Nanobody substitutions against an Aureimonas DUF3572 protein

The target is a DUF3572 domain-containing protein from Aureimonas, and the sequence used here may be just one domain of it. The site spans several helical stretches, the loops between them and a segment near the N-terminus.

Target sequence: MINENYRSGNHEAQQTASGLAVEALSFIASDGLLFSRFLRLTGLELENLRQAADEPAFLAGVLDFVLSDERILTDFAAHIDVPPERVAAARRVMAGPYAESYS

Starting nanobody (VHH), 121 residues: QVQLVESGGGVVQPGRSLRLSCAASGFTSSIVAMGWYRQAPGKQRELVARIILLVDITNYADSVKGRFTISRDNSKNTMYLQMNSLKPEDTAVYYCAALVLGPSHDANWYWGQGTQVTVSS

Predicted complex (target, then binder):
């Protein structure tokens, strides 16, 4: 973010794994370099990004991106004022039967 | 290559409403997020509201939640900020901003010129 007065995330949204993933996407979008890296590492193209965003696993993939790099994770966790382990816990919650059944 | 033009600013009394508009032109199909930021004199520019267009997810600063609403019309080329229950502390220059995705997946934020909002009795 470009100012220090922006609050660290929505506390109520942080209560759910999906809400935390939404905050992570917002964090990534706040920085063009982070957003560019997100697209490159996930292999998303502008032309298929909207369809990918409609998939059930999209938000889990957002958390996977944050969790893939300790610096990104630390910065995100500090931004929303939660311990980094809460982010990992949120990802595990999203790994329900569909996400855990690797097919 | 993307141009953003804000409008709708003005002087209003506390408790009143204003609606800001942001018209985007140029390569607007490359816009993946849009937002409103504000800057009061002597202060840093701060986020007010953002919408991630790909997923229609919105994000608000705590100081405006419940009072301000970001939206866009069916054209997707115009974004709005409905500002209700305005307070003197909302006085600032309000900027429209867009996150634009380049051909190499390089995303950058672009900014409008700003529109003044003044809330005073």

All structures and outcomes here are computed, by scoring predicted interfaces, and none is measured. Each round is compared with the parent sequence, meaning the best design up to that point. Residues are numbered sequentially along each chain, not by an antibody scheme.

1. What happens when the binder's CDR2 takes Arg50His and Leu53Trp together? The variant scores below the starting design, which remains the parent sequence. A long, positive side chain becomes a shorter ring, and a leucine becomes a bulky aromatic. Neither design can be placed reliably on the target, so contacts offer no explanation.

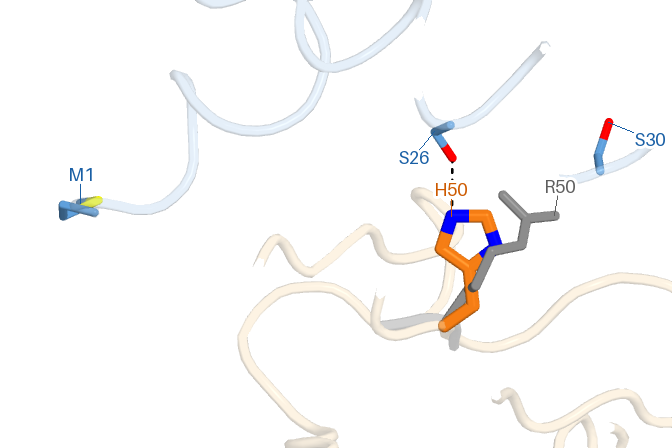
Arg50His is shown with target Met1, Ser26 and Ser30, with the old side chain in gray, the new one in orange and target residues in blue. Dashes in these pictures mark polar contacts in a single prediction; the discussion ignores those that don't recur across predictions.

2. How does another CDR2 pair, Arg50Trp and Asp56Phe, compare? It gives a poorer predicted binder and is dropped. Two charged residues become large aromatics, but the binding position is uncertain before and after, and their effects cannot be separated.

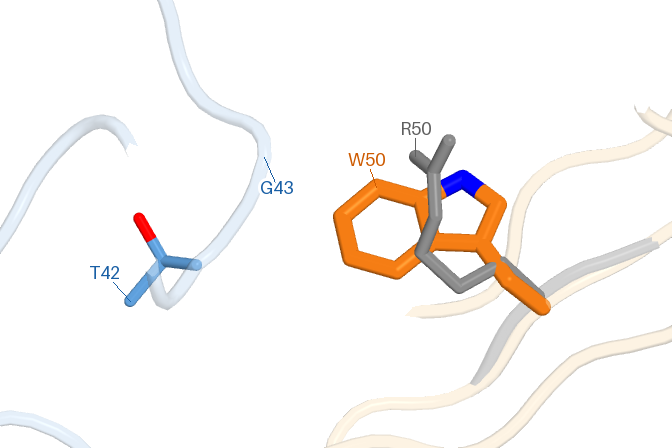
Arg50Trp appears beside target Thr42 and Gly43, with the old binder overlaid on the new pose.

3. What does Val55Ser do in CDR2? The modelled interaction gets weaker, so Val55 stays. Serine trades a nonpolar branch for a hydroxyl, which may remove useful packing surface, though neither model is dependable enough to show this.

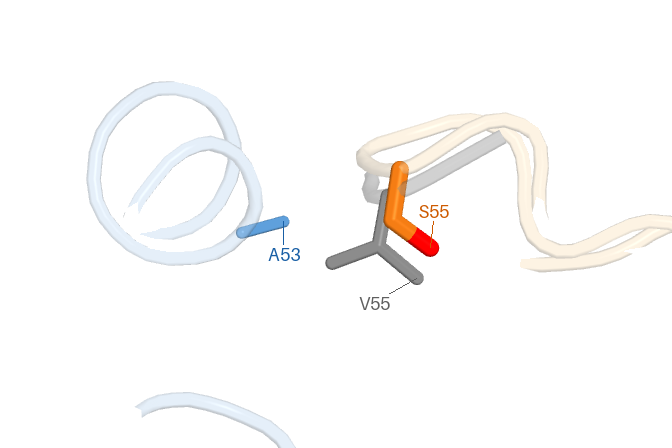
Val55Ser is shown near target Ala53, with the old binder superimposed on the new pose.

4. How does Leu53Gln fare in the same loop? It scores below the parent sequence and is set aside. Glutamine is close to leucine in size but polar. With no trustworthy placement for either design, the cause remains open.

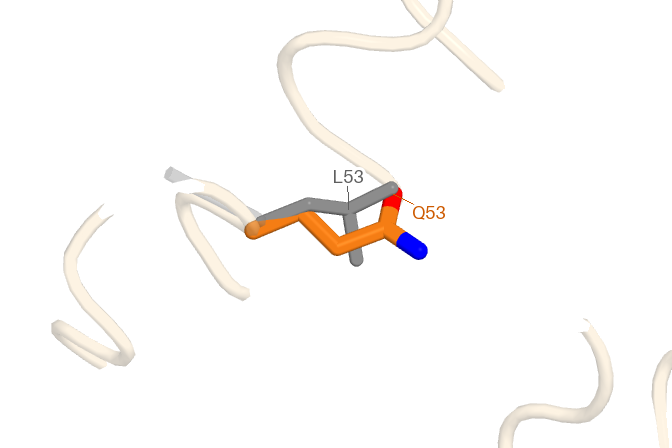
Leu53Gln is shown with no target residue near enough to draw.

5. What follows from Ala107Val in CDR3? The result is a poorer predicted binder, and alanine is retained. Valine adds bulk close to the backbone, but both complexes are too uncertain to tell whether it crowds the target.

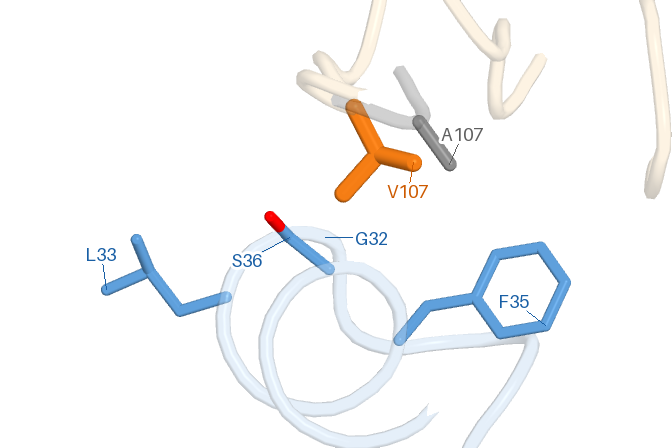
Ala107Val is drawn with target Gly32, Leu33, Phe35 and Ser36.

6. What is the effect of Leu99Gly in CDR3? It weakens the modelled interaction, so Leu99 stays. Glycine removes a hydrophobic side chain and loosens the backbone. Either could matter, and there is no reliable complex to decide between them.

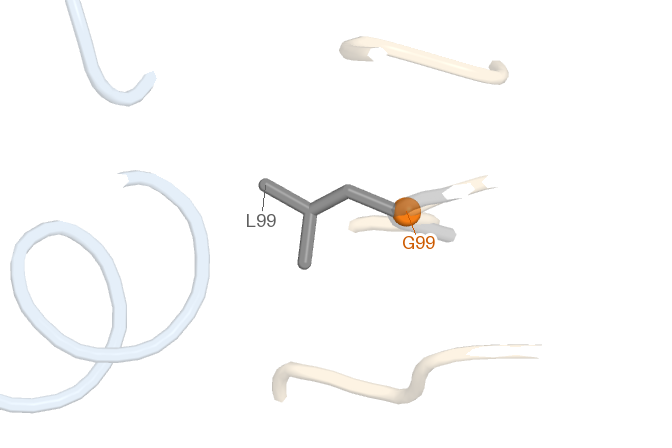
Leu99Gly is shown with the old binder overlaid on the new pose and no target residue within drawing range.

7. How does Ala107Gly compare in CDR3? It scores below the parent sequence, which is still the starting design. Alanine thus outranks both a larger and a smaller residue, suggesting that its size suits this position, although the binding geometry is still unresolved.

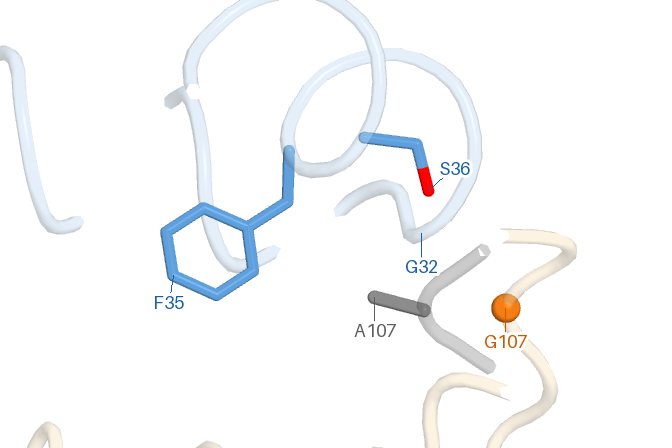
Ala107Gly appears with target Gly32, Phe35 and Ser36.

8. What does Ser104Asp do in CDR3? The modelled interaction gets stronger, and the variant becomes the parent sequence. The binder now has a credible position on the target, with Asp104 just grazing target Arg40. A negative charge near arginine is plausibly favorable, but so light a contact explains little by itself.

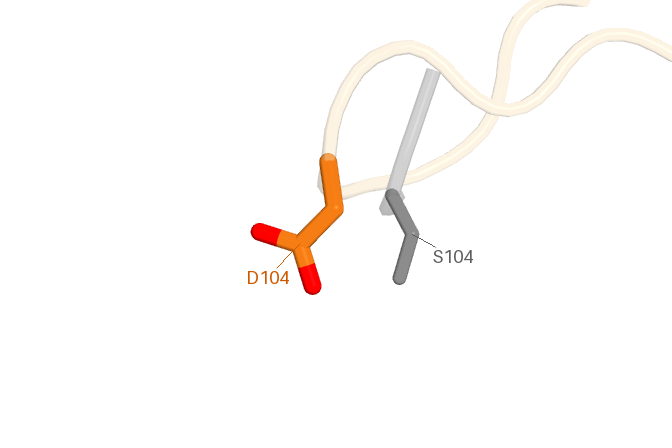
Ser104Asp is shown with no target residue close enough to include.

9. What happens with Leu54Phe in CDR2? It scores far above the parent sequence and is carried forward. Leu54 rests against target Leu49 alone, whereas Phe54 reaches Leu25, Phe35, Leu49, Arg50, Ala53 and Phe58 of the target. The broad ring probably fills a mostly hydrophobic pocket that leucine only begins to occupy. Elsewhere, binder Gln44 loses contact with target Met1.

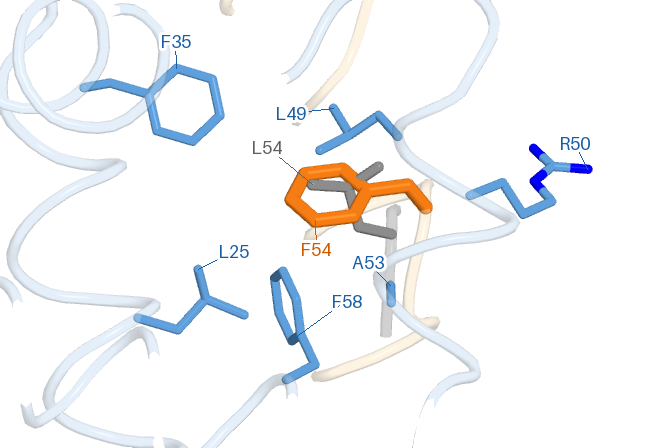
Leu54Phe is shown among target Leu25, Phe35, Leu49, Arg50, Ala53 and Phe58.

10. How does Val32Tyr fare in CDR1? It makes a far poorer predicted binder and is discarded. Val32 only brushes target Phe35, Leu46 and Leu49. Tyrosine presses against all three plus Leu39 and hydrogen-bonds to the Leu46 backbone, while binder Ile52 gains target Ala29. However, binder Phe54 loses target Ala53 and Phe58, and binder Leu101 loses target Leu46. The large ring seems to make its contacts at its neighbors' expense.

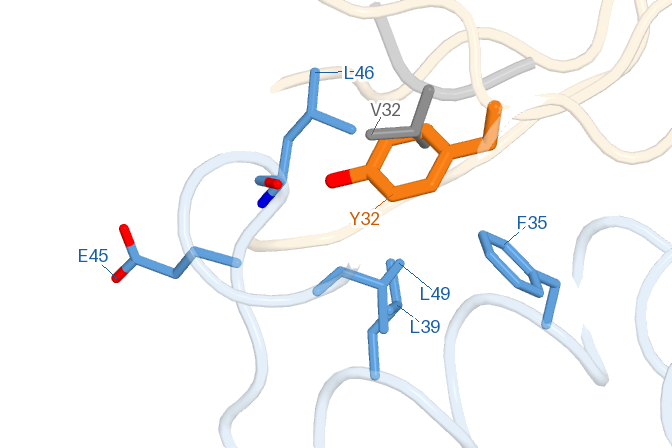
Val32Tyr is drawn with target Phe35, Leu39, Glu45, Leu46 and Leu49.

11. What comes of Ser30Pro in CDR1? The modelled interaction gets weaker, and serine stays. Proline turns a glancing contact with target Leu46 into fuller packing, so the contacts do not explain the decline. Its ring may restrict the loop unfavorably.

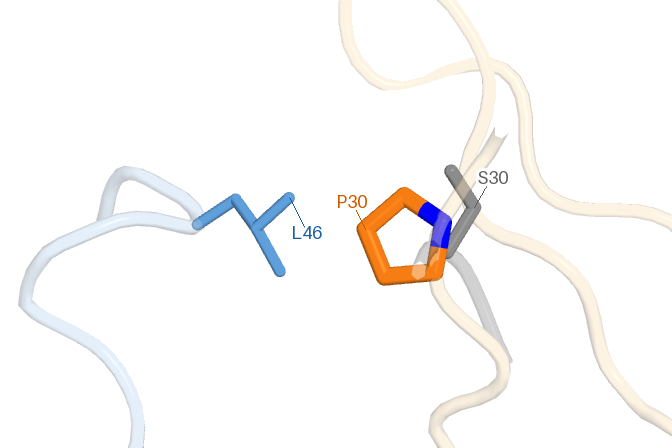
Ser30Pro appears beside target Leu46, with the old binder superimposed on the new pose.

12. What do Ser29Phe in CDR1 and Ile52Val in CDR2 do together? The pair scores below the parent sequence, and neither is kept. Phe29 lies against target Leu46, which serine hardly reaches, and binder Arg50 gains a hydrogen bond to target Ser26. But where Ile52 sits against target Leu25 and Ser26, the shorter valine only skims Leu25 and Ala29. That looser fit may be the cost, though neither substitution is tested alone.

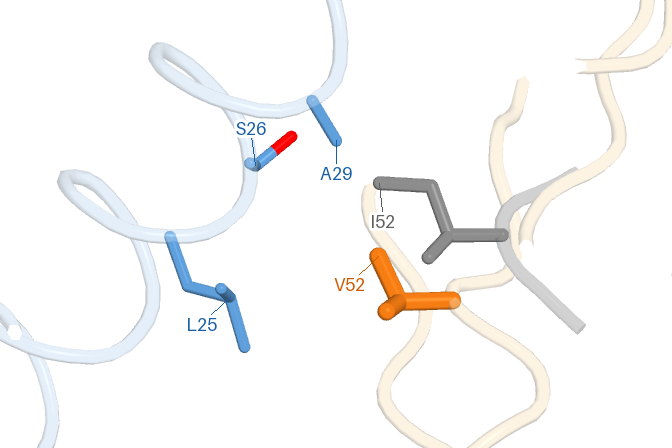
Ile52Val is shown with target Leu25, Ser26 and Ala29.

13. How does Leu99Arg compare in CDR3? It scores far below the parent sequence, which keeps its leucine. Leu99 nestles against target Ala29 and Phe35, while the arginine variant can no longer be placed with confidence. This nonpolar patch probably accommodates a long, charged side chain poorly. Together with the glycine result, that suggests a need for hydrophobic bulk.

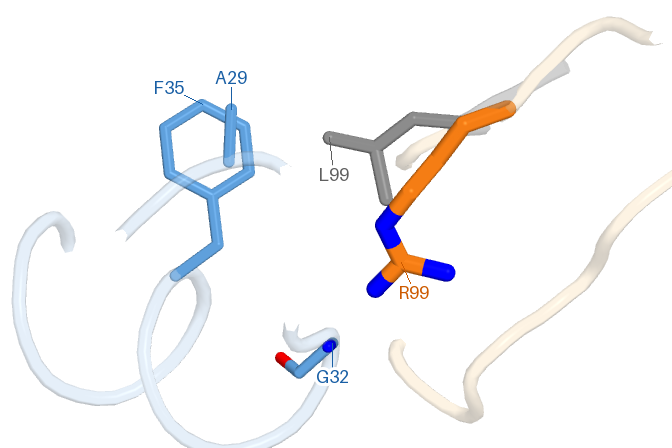
Leu99Arg appears with target Ala29, Gly32 and Phe35.

14. What is the effect of Ala107Pro in CDR3? The modelled interaction becomes much weaker, and the substitution is dropped. Ala107 contacts target Phe35 and hydrogen-bonds through its backbone to target Ser36, but with proline no reliable complex emerges. Proline lacks a backbone NH and constrains the loop, so it may disrupt that bond. Since valine and glycine also score below alanine, both size and backbone geometry appear to matter.

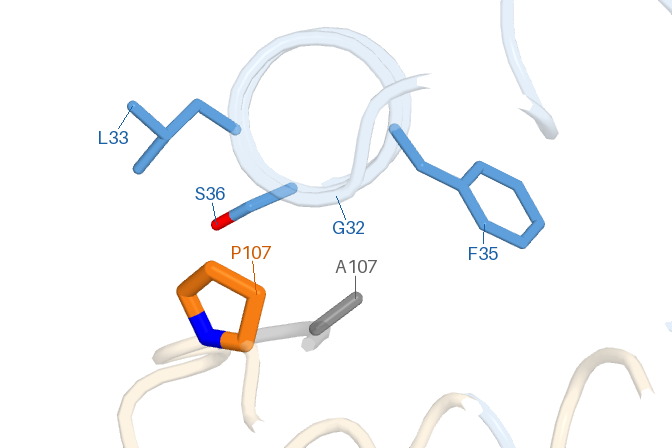
Ala107Pro is drawn with target Gly32, Leu33, Phe35 and Ser36.

15. What does Leu101Tyr do in CDR3? It scores about level with the parent sequence and is not adopted. Tyrosine keeps leucine's contacts with target Leu39 and Leu46, adds Glu45, and hydrogen-bonds to the target backbone at Leu44 and Leu46. Binder Ile52 gains target Ala29 and binder Asp106 forms a salt bridge with target Arg40, while binder Phe54 loses target Arg50. The new bonds may only repay that loss and the cost of taking polar groups out of water.

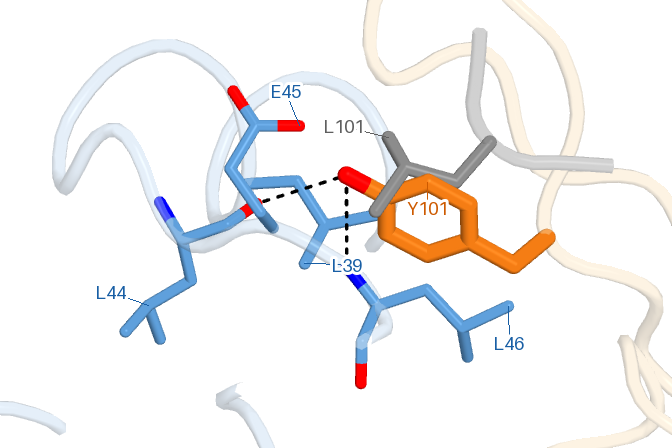
Leu101Tyr is shown with target Leu39, Leu44, Glu45 and Leu46.

16. What happens when CDR3 takes Leu101Val and His105Arg together? The variant is a better predicted binder, and both substitutions enter the parent sequence. Val101 keeps target Leu39 and Leu46 and adds Phe35. Like histidine, Arg105 lies against target Leu39 and Arg40, bonds to the Leu44 backbone and uses its own backbone to bond to Ser36. It adds packing and a hydrogen bond at the backbone of target Gly43, and turns simple contact with Glu45 into a salt bridge. Binder Ile52 also gains target Ala29. The charge pairing is a plausible contributor, but the credit belongs to the two substitutions jointly.

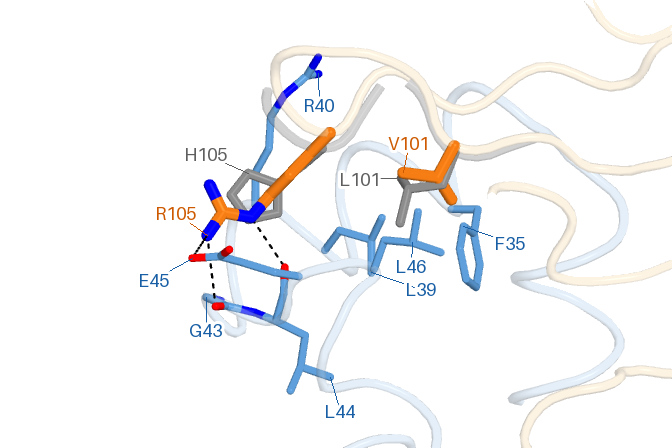
His105Arg and Leu101Val appear with target Phe35, Leu39, Arg40, Gly43, Leu44, Glu45 and Leu46, with the old binder overlaid on the new pose.

17. How does Phe54Val fare in CDR2? The modelled interaction gets weaker, so Phe54 stays. In this parent sequence the ring touches target Leu25, Phe35, Leu49, Arg50 and Phe58, of which valine retains only Leu49 and Arg50. Like leucine earlier, it appears too small to span the pocket.

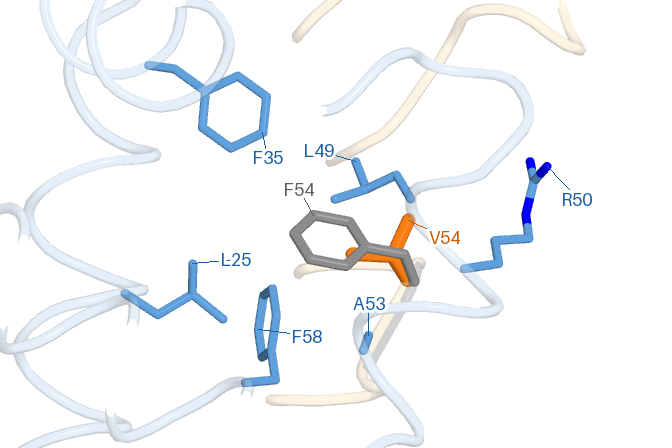
Phe54Val is shown among target Leu25, Phe35, Leu49, Arg50, Ala53 and Phe58.

18. What does Val32Tyr do in CDR1 with Val101 and Arg105 present? It scores below the parent sequence, and valine is retained. Val32 contacts target Phe35, and tyrosine adds Leu46 and Leu49, while binder Ala107 gains target Gly32. As in round 10, binder Phe54 loses target Phe58, which supports the idea that a large residue here disturbs the seating of that ring.

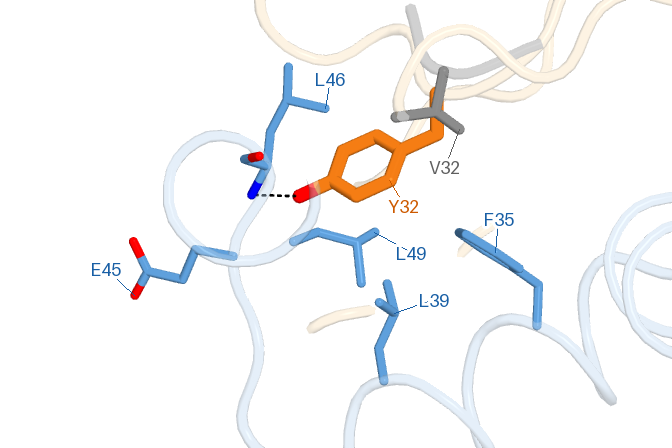
Val32Tyr appears with target Phe35, Leu39, Glu45, Leu46 and Leu49.

The best design overall comes from round 16. It carries Leu54Phe, Leu101Val, Ser104Asp and His105Arg, scores far above the starting design and has a confidently predicted interface.

Final sequence: QVQLVESGGGVVQPGRSLRLSCAASGFTSSIVAMGWYRQAPGKQRELVARIILFVDITNYADSVKGRFTISRDNSKNTMYLQMNSLKPEDTAVYYCAALVVGPDRDANWYWGQGTQVTVSS

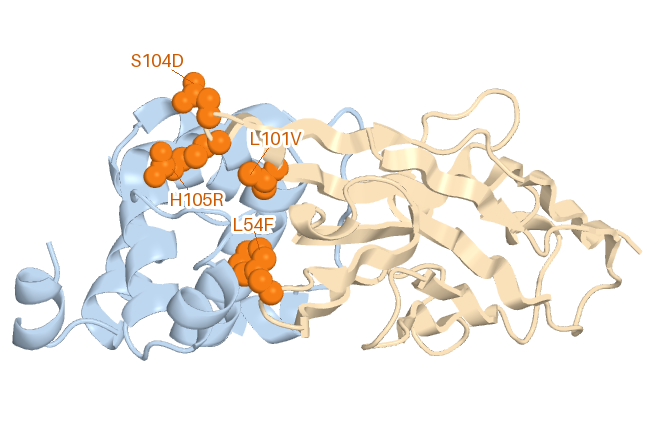
The whole final complex is shown with the target in pale blue, the binder in pale orange and the side chains that differ from the start as orange spheres.

Against this target, the predictions favor well-fitted hydrophobic side chains in CDR2 and CDR3. The clearest preference is for phenylalanine at binder position 54, reaching into the pocket around target Leu25, Phe35, Leu49 and Phe58. Beside it, binder Ile52, Val55 and Ile57 cover the target helix from Val22 to Ala29. Target Phe35 is also met by a compact valine at binder position 32, leucine at 99, valine at 101 and alanine at 107.

Around this core, the predictions favor aspartate at binder position 104, near target Arg40, and, in combination with Val101, arginine at 105 to pair with target Glu45. The binder's backbone bonds to target Ser36 from positions 105 and 107, to Arg40 from 104 and to Arg50 from 53. Binder Arg50, Asn59 and Trp109 add hydrogen bonds along target Ser26 to Ser30, while framework residues Leu47, Asp62 and Lys65 meet the target's N-terminal segment.

The models argue most strongly against arginine at binder position 99, proline at 107 and tyrosine at 32. They also disfavor a smaller residue at 54 and proline at 30. Extra contacts alone do not make a better predicted binder, particularly when they come at the expense of those made by Phe54.